The target was an FHA domain-containing protein from the TACK group.

Target sequence: MVKVKCPYCNYEFDYDPHNPYCPNCGSVVPPPSQPQQQPQATPQQPTSQPRLAASRYVIYAVKQDGSRGKVAEVVEGGPEVVLGRYELYSYAWRDPDTISRVHVRFVVRNGKLYVRDDGSINGTYIDGQDIRGKGEVELPPGKEALLVNPKAPVIKLVAEPI

Starting minibinder sequence: GISEKDIEKAAERYVDVHGDDDSVLESLANRITFNLLLHKKYPGEDPDKAYEKLSKKERKKLLREFKKIFRRLKRKIRRLIRKRRRKLRRKLQ

Every structure and binding outcome described here was computed rather than measured.

## Mutant 1

The first mutant changed binder aspartate 48 to glutamate, leucine 63 to lysine and phenylalanine 66 to leucine. The starting design had no reliable pose from which to assign contacts. The mutations hurt predicted binding, and the starting design remained the current lead. The mutant also lacked a dependable pose, leaving the loss unexplained.

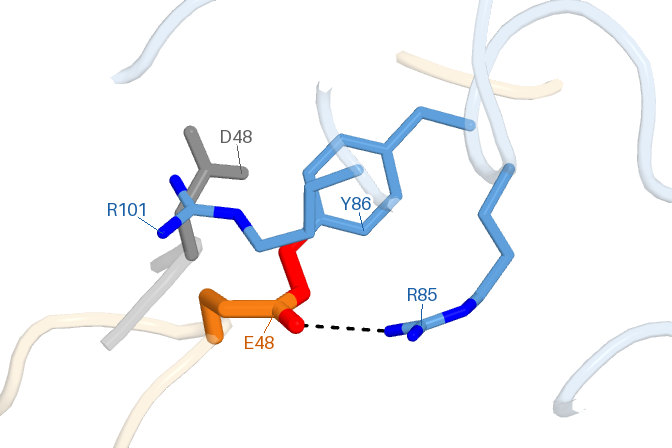
Aspartate 48 to glutamate near target Arg85, Tyr86 and Arg101, with the old side chain gray, the new one orange and target residues blue. Dashes in these pictures mark polar contacts in a single prediction; the description keeps to bonds found in a majority of the models.

## Mutant 2

Aspartate 16 to lysine, in helix 1, accompanied leucine 63 to valine, in helix 4; neither original residue had assignable contacts. Predicted affinity rose, and this mutant became the current lead. A defined pose emerged, with Val63 against target Pro96 and Lys16 lacking a stable partner. The nonpolar contact may have helped seat helix 4.

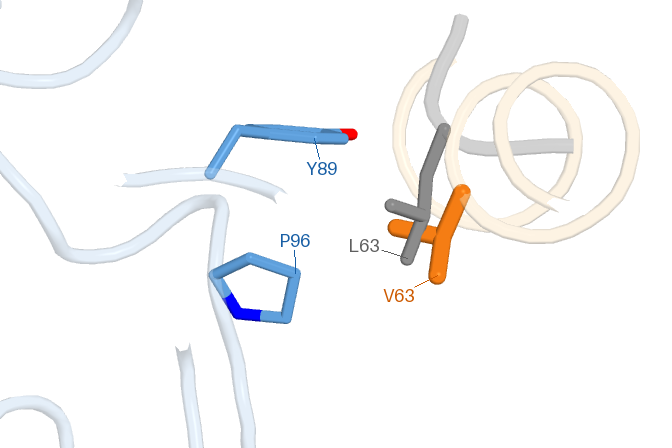
Leucine 63 to valine, with target Tyr89 and Pro96.

## Mutant 3

Helix 4 received arginine 59 to lysine, leucine 62 to methionine and phenylalanine 70 to serine. Arg59 had grazed target Tyr89 and Asp97, Leu62 had grazed Tyr89, and Phe70 had rested on Ser90. The modelled grip loosened. Lys59 formed a salt bridge with target Asp97, but Ser70 lost contact and binder Asn30 lost two hydrogen bonds to the target backbone, which perhaps outweighed it.

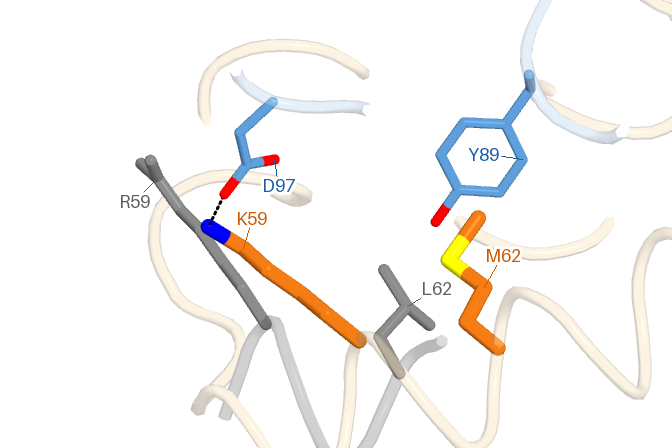
Arginine 59 to lysine and leucine 62 to methionine, with target Tyr89 and Asp97.

## Mutant 4

This mutant combined alanine 10 to serine, aspartate 48 to methionine and phenylalanine 66 to tyrosine. On the target, Ala10 had brushed Tyr21, Asp48 had hydrogen-bonded to Tyr86 and paired with Arg101, and Phe66 had covered Tyr89 and Ser90. The changes badly hurt predicted binding. No reliable pose remained, possibly because methionine could not replace the polar bonds or the added hydroxyls fitted poorly.

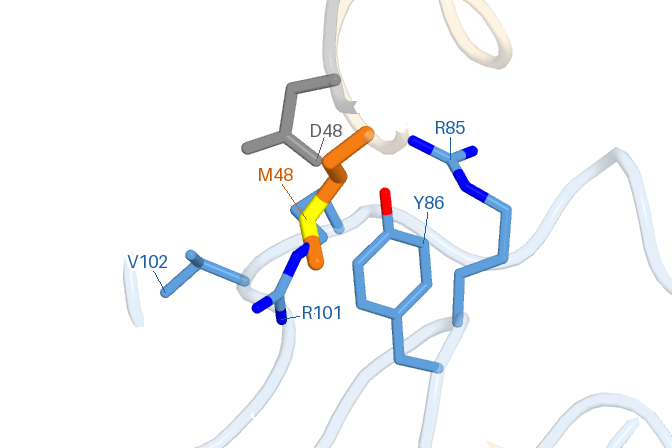
Aspartate 48 to methionine, overlaid on the earlier pose, with target Arg85, Tyr86 and Arg101.

## Mutant 5

Glutamate 26 to leucine removed a helix 2 salt bridge with target Lys63, while leucine 62 to isoleucine altered a marginal contact with target Tyr89. Predicted affinity fell. The pose became uncertain, perhaps because leucine suited the partly polar surroundings of position 26 poorly.

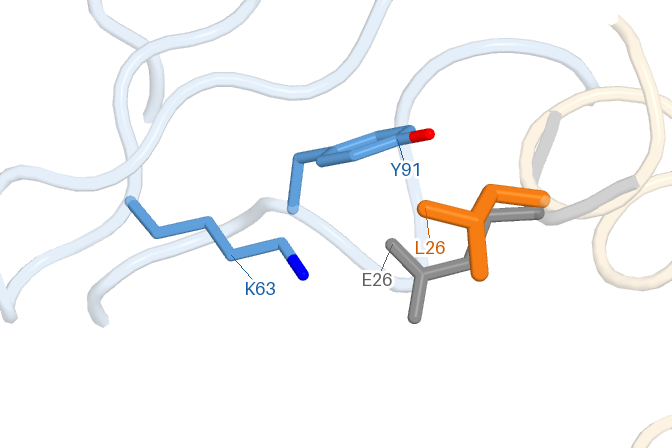
Glutamate 26 to leucine, overlaid on the earlier pose, with target Lys63 and Tyr91.

## Mutant 6

Helix 2 carried leucine 28 to aspartate and leucine 38 to phenylalanine, at sites that had touched target Cys25 and Tyr86, respectively. The predicted hold weakened sharply. No dependable pose survived; a charge beside the cysteine or crowding at the tyrosine could have been responsible.

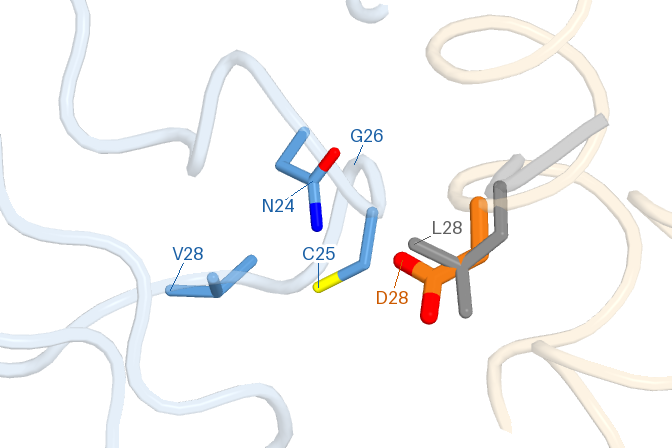
Leucine 28 to aspartate, with target Asn24, Cys25 and Gly26.

## Mutant 7

Serine 27 to proline and phenylalanine 34 to leucine also lay in helix 2. Ser27 had skimmed target Lys70, Val71 and Tyr91, and Phe34 had lain against Arg85, Tyr86 and Tyr89. The pair helped predicted binding and was carried forward. Leu34 kept all three partners, while Pro27 lightly touched target Tyr86 and Tyr91. Binder Glu26 and Asn35 gained packing on target Tyr91 and Val28, suggesting a better-seated helix.

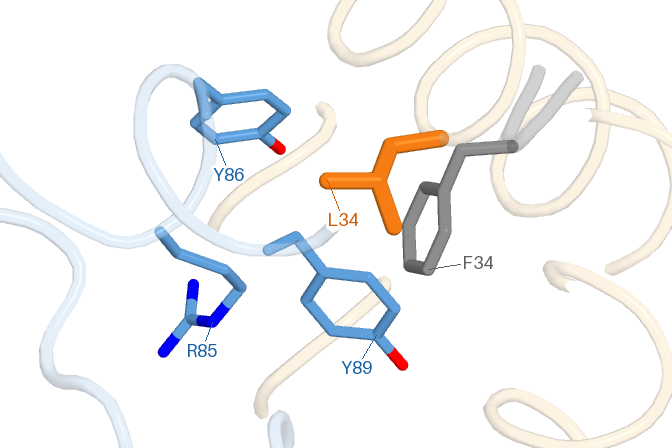
Phenylalanine 34 to leucine, with target Arg85, Tyr86 and Tyr89.

## Mutant 8

Arginine 13 to alanine accompanied histidine 39 to glutamine. Arg13 had hydrogen-bonded to the target backbone at Asn19 and Tyr21 and touched Pro23; His39 had contacted the target loop around Pro17. Predicted affinity was about level, and the current lead stood. In a shifted pose, Ala13 met target Tyr21 and Pro23, and Gln39 met Ser27. New hydrogen bonds from binder Asp6 and Lys9 may have offset those lost.

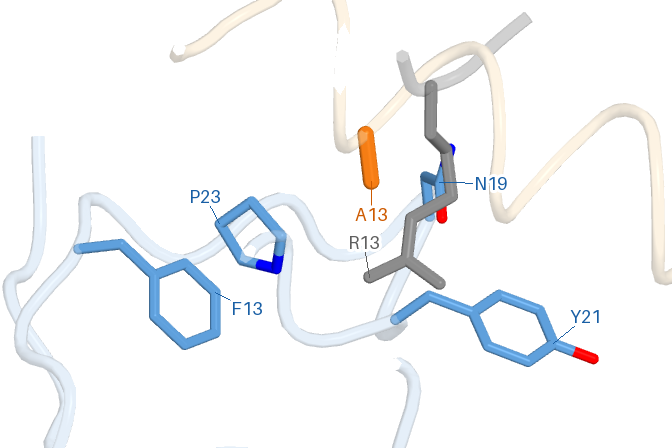
Arginine 13 to alanine, with target Asn19, Tyr21 and Pro23.

## Mutant 9

The mutations were lysine 9 to histidine, glutamate 26 to serine and phenylalanine 70 to leucine. The old residues had, respectively, paired with target Asp16, engaged Lys63 and Tyr91, and rested on Ser90. The modelled grip loosened greatly. The pose was no longer reliable, plausibly because two salt bridges and an aromatic contact were removed together.

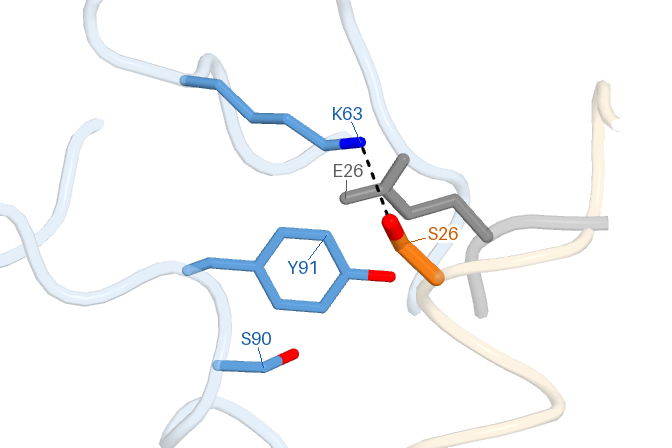
Glutamate 26 to serine, with target Lys63, Ser90 and Tyr91.

## Mutant 10

Valine 17 to methionine was paired with phenylalanine 66 to valine. Val17 had touched target Tyr11, Pro23 and Asn24, and Phe66 had spanned Tyr89 and Ser90. The combination hurt predicted binding. Met17 retained the same partners, whereas Val66 reached only Tyr89, suggesting that valine was too short there.

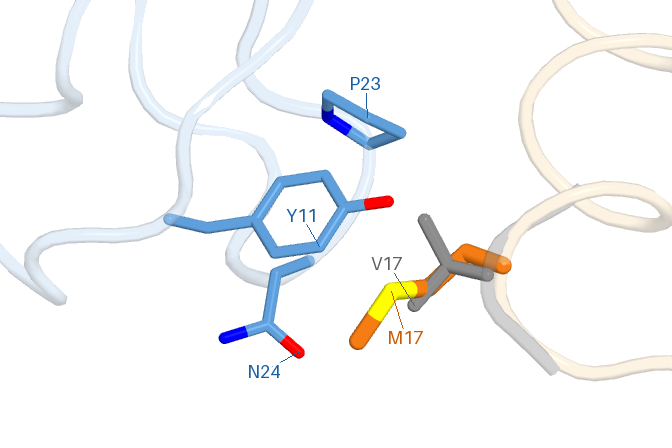
Valine 17 to methionine, with the old binder overlaid on the new pose beside target Tyr11, Pro23 and Asn24.

## Mutant 11

Helix 2 received glutamate 26 to isoleucine, leucine 28 to phenylalanine and isoleucine 32 to arginine. Glu26 had engaged target Lys63 and Tyr91, Leu28 had touched Cys25, and Ile32 had touched Tyr21. Predicted affinity declined. Ile26 kept only Tyr91, while Phe28 spread across target Asn24 to Gly26 and Arg32 added Gly26. The extra bulk may have displaced the helix, since the pose shifted.

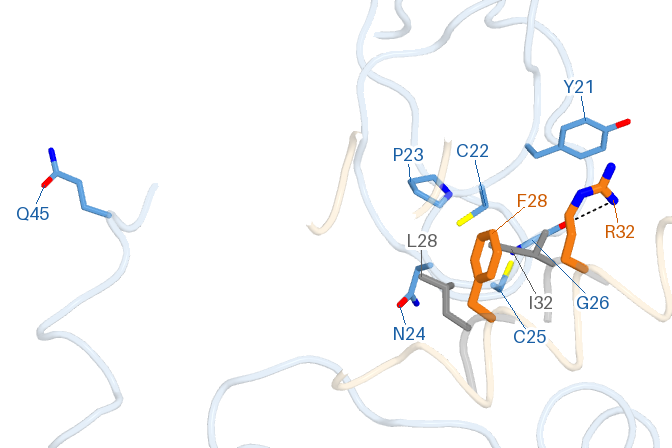
Leucine 28 to phenylalanine and isoleucine 32 to arginine, with target Tyr21 through Gly26.

## Mutant 12

This mutant joined lysine 9 to glutamine, arginine 13 to histidine and tyrosine 51 to arginine. Lys9 had paired with target Asp16, Arg13 had engaged Asn19, Tyr21 and Pro23, and Tyr51 had contacted Arg85 and the Asp97 backbone. The predicted hold slackened markedly. No trustworthy pose remained; losing the lysine or placing Arg51 near target Arg85 may have contributed.

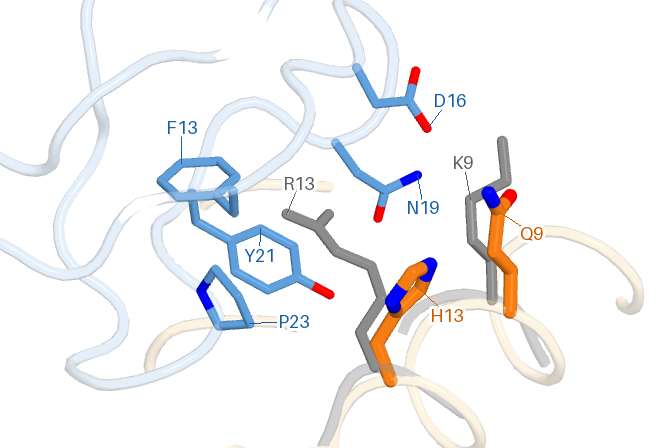
Arginine 13 to histidine and lysine 9 to glutamine, overlaid on the earlier pose, with target Asp16, Asn19 and Tyr21.

## Mutant 13

Glutamate 26 to alanine truncated the partner of target Lys63 and Tyr91, and arginine 59 to tyrosine replaced a residue that had grazed Tyr89 and Asp97. These mutations severely hurt predicted binding. The pose again became uncertain, consistent with a preference for glutamate at position 26, although that position was never changed alone.

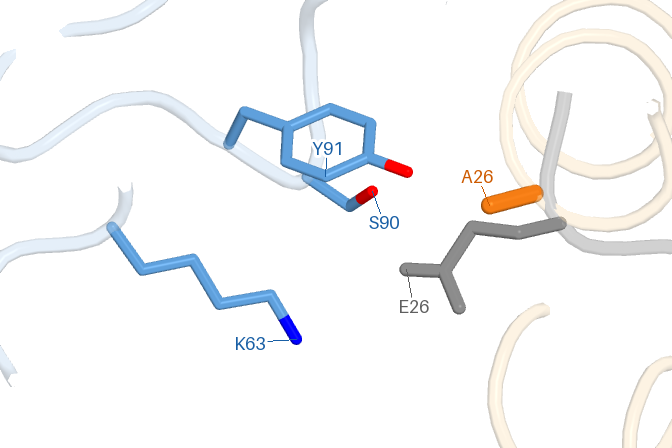
Glutamate 26 to alanine, with target Lys63, Ser90 and Tyr91.

## Mutant 14

Arginine 13 to alanine returned with valine 24 to leucine and leucine 28 to alanine. Arg13 had engaged target Asn19, Tyr21 and Pro23, the loop residue Val24 had lacked a stable contact, and Leu28 had touched Cys25. Predicted affinity rose substantially, making this the current lead. The pose shifted, with neither alanine in steady contact and Leu24 against target Lys70 and Val71. Binder Pro27 also reached target Val71, and Asn30 hydrogen-bonded to the Glu87 backbone. Less bulk and a longer loop side chain probably allowed a better fit together.

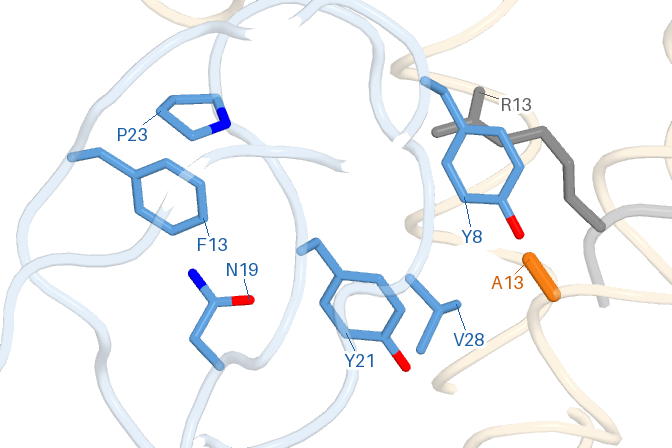
Arginine 13 to alanine, with target Asn19, Tyr21 and Pro23.

## Mutant 15

Valine 17 to alanine accompanied aspartate 48 to tyrosine. Val17 now lacked a steady partner, while Asp48, in helix 3, still bonded to target Tyr86 and Arg101. The modelled grip tightened, and both mutations were kept. Ala17 met target Pro23, and Tyr48 packed against Tyr8, Tyr86 and Arg101. A broad aromatic ring may have compensated for the lost salt bridge in a way that flexible methionine could not.

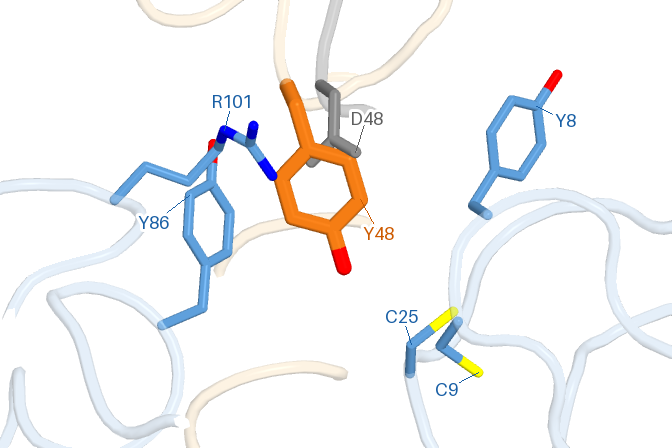
Aspartate 48 to tyrosine, with target Tyr8, Tyr86 and Arg101.

## The resulting design

Mutant 15 was the best overall, with a confidently modelled interface and far stronger predicted binding than the start. It carried Ala13, Lys16, Ala17, Leu24, Pro27, Ala28, Leu34, Tyr48 and Val63.

Final sequence: GISEKDIEKAAEAYVKAHGDDDSLLEPAANRITLNLLLHKKYPGEDPYKAYEKLSKKERKKLVREFKKIFRRLKRKIRRLIRKRRRKLRRKLQ

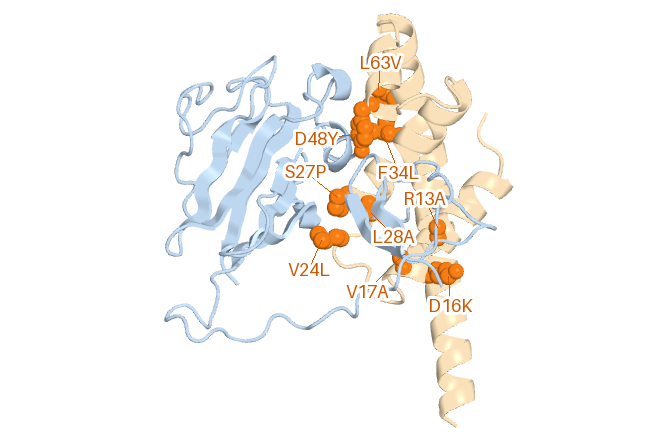
The final complex, with the target pale blue, the binder pale orange and side chains that differ from the start as orange spheres.

The predictions favored a polar core on binder helix 2, with Asn30 hydrogen-bonding to target Glu87 and Ser90, and Arg31 bonding to Asn24, Tyr86 and Glu87; neither position was varied. Around it, they favored aliphatic binder side chains at 24 against target Lys70 to Ala72, at 34 and 38 against Tyr86, and at 63 against Pro96, with proline at 27. Aromatic rings suited binder position 48, beside target Tyr8, Tyr86 and Arg101, and positions 66 and 70, over Ser90. Small alanines suited binder positions 13, 17 and 28, while Lys9 contacted target His18 and Asn19 and Lys16 paired with target Asp16.

The predictions disfavored replacing binder Glu26, even though it finally kept only its packing on target Tyr91. They also disfavored bulk or negative charge at 28 and replacement of Lys9, Phe66 or Phe70. Because every mutant combined several mutations, these preferences remained inferences about individual positions.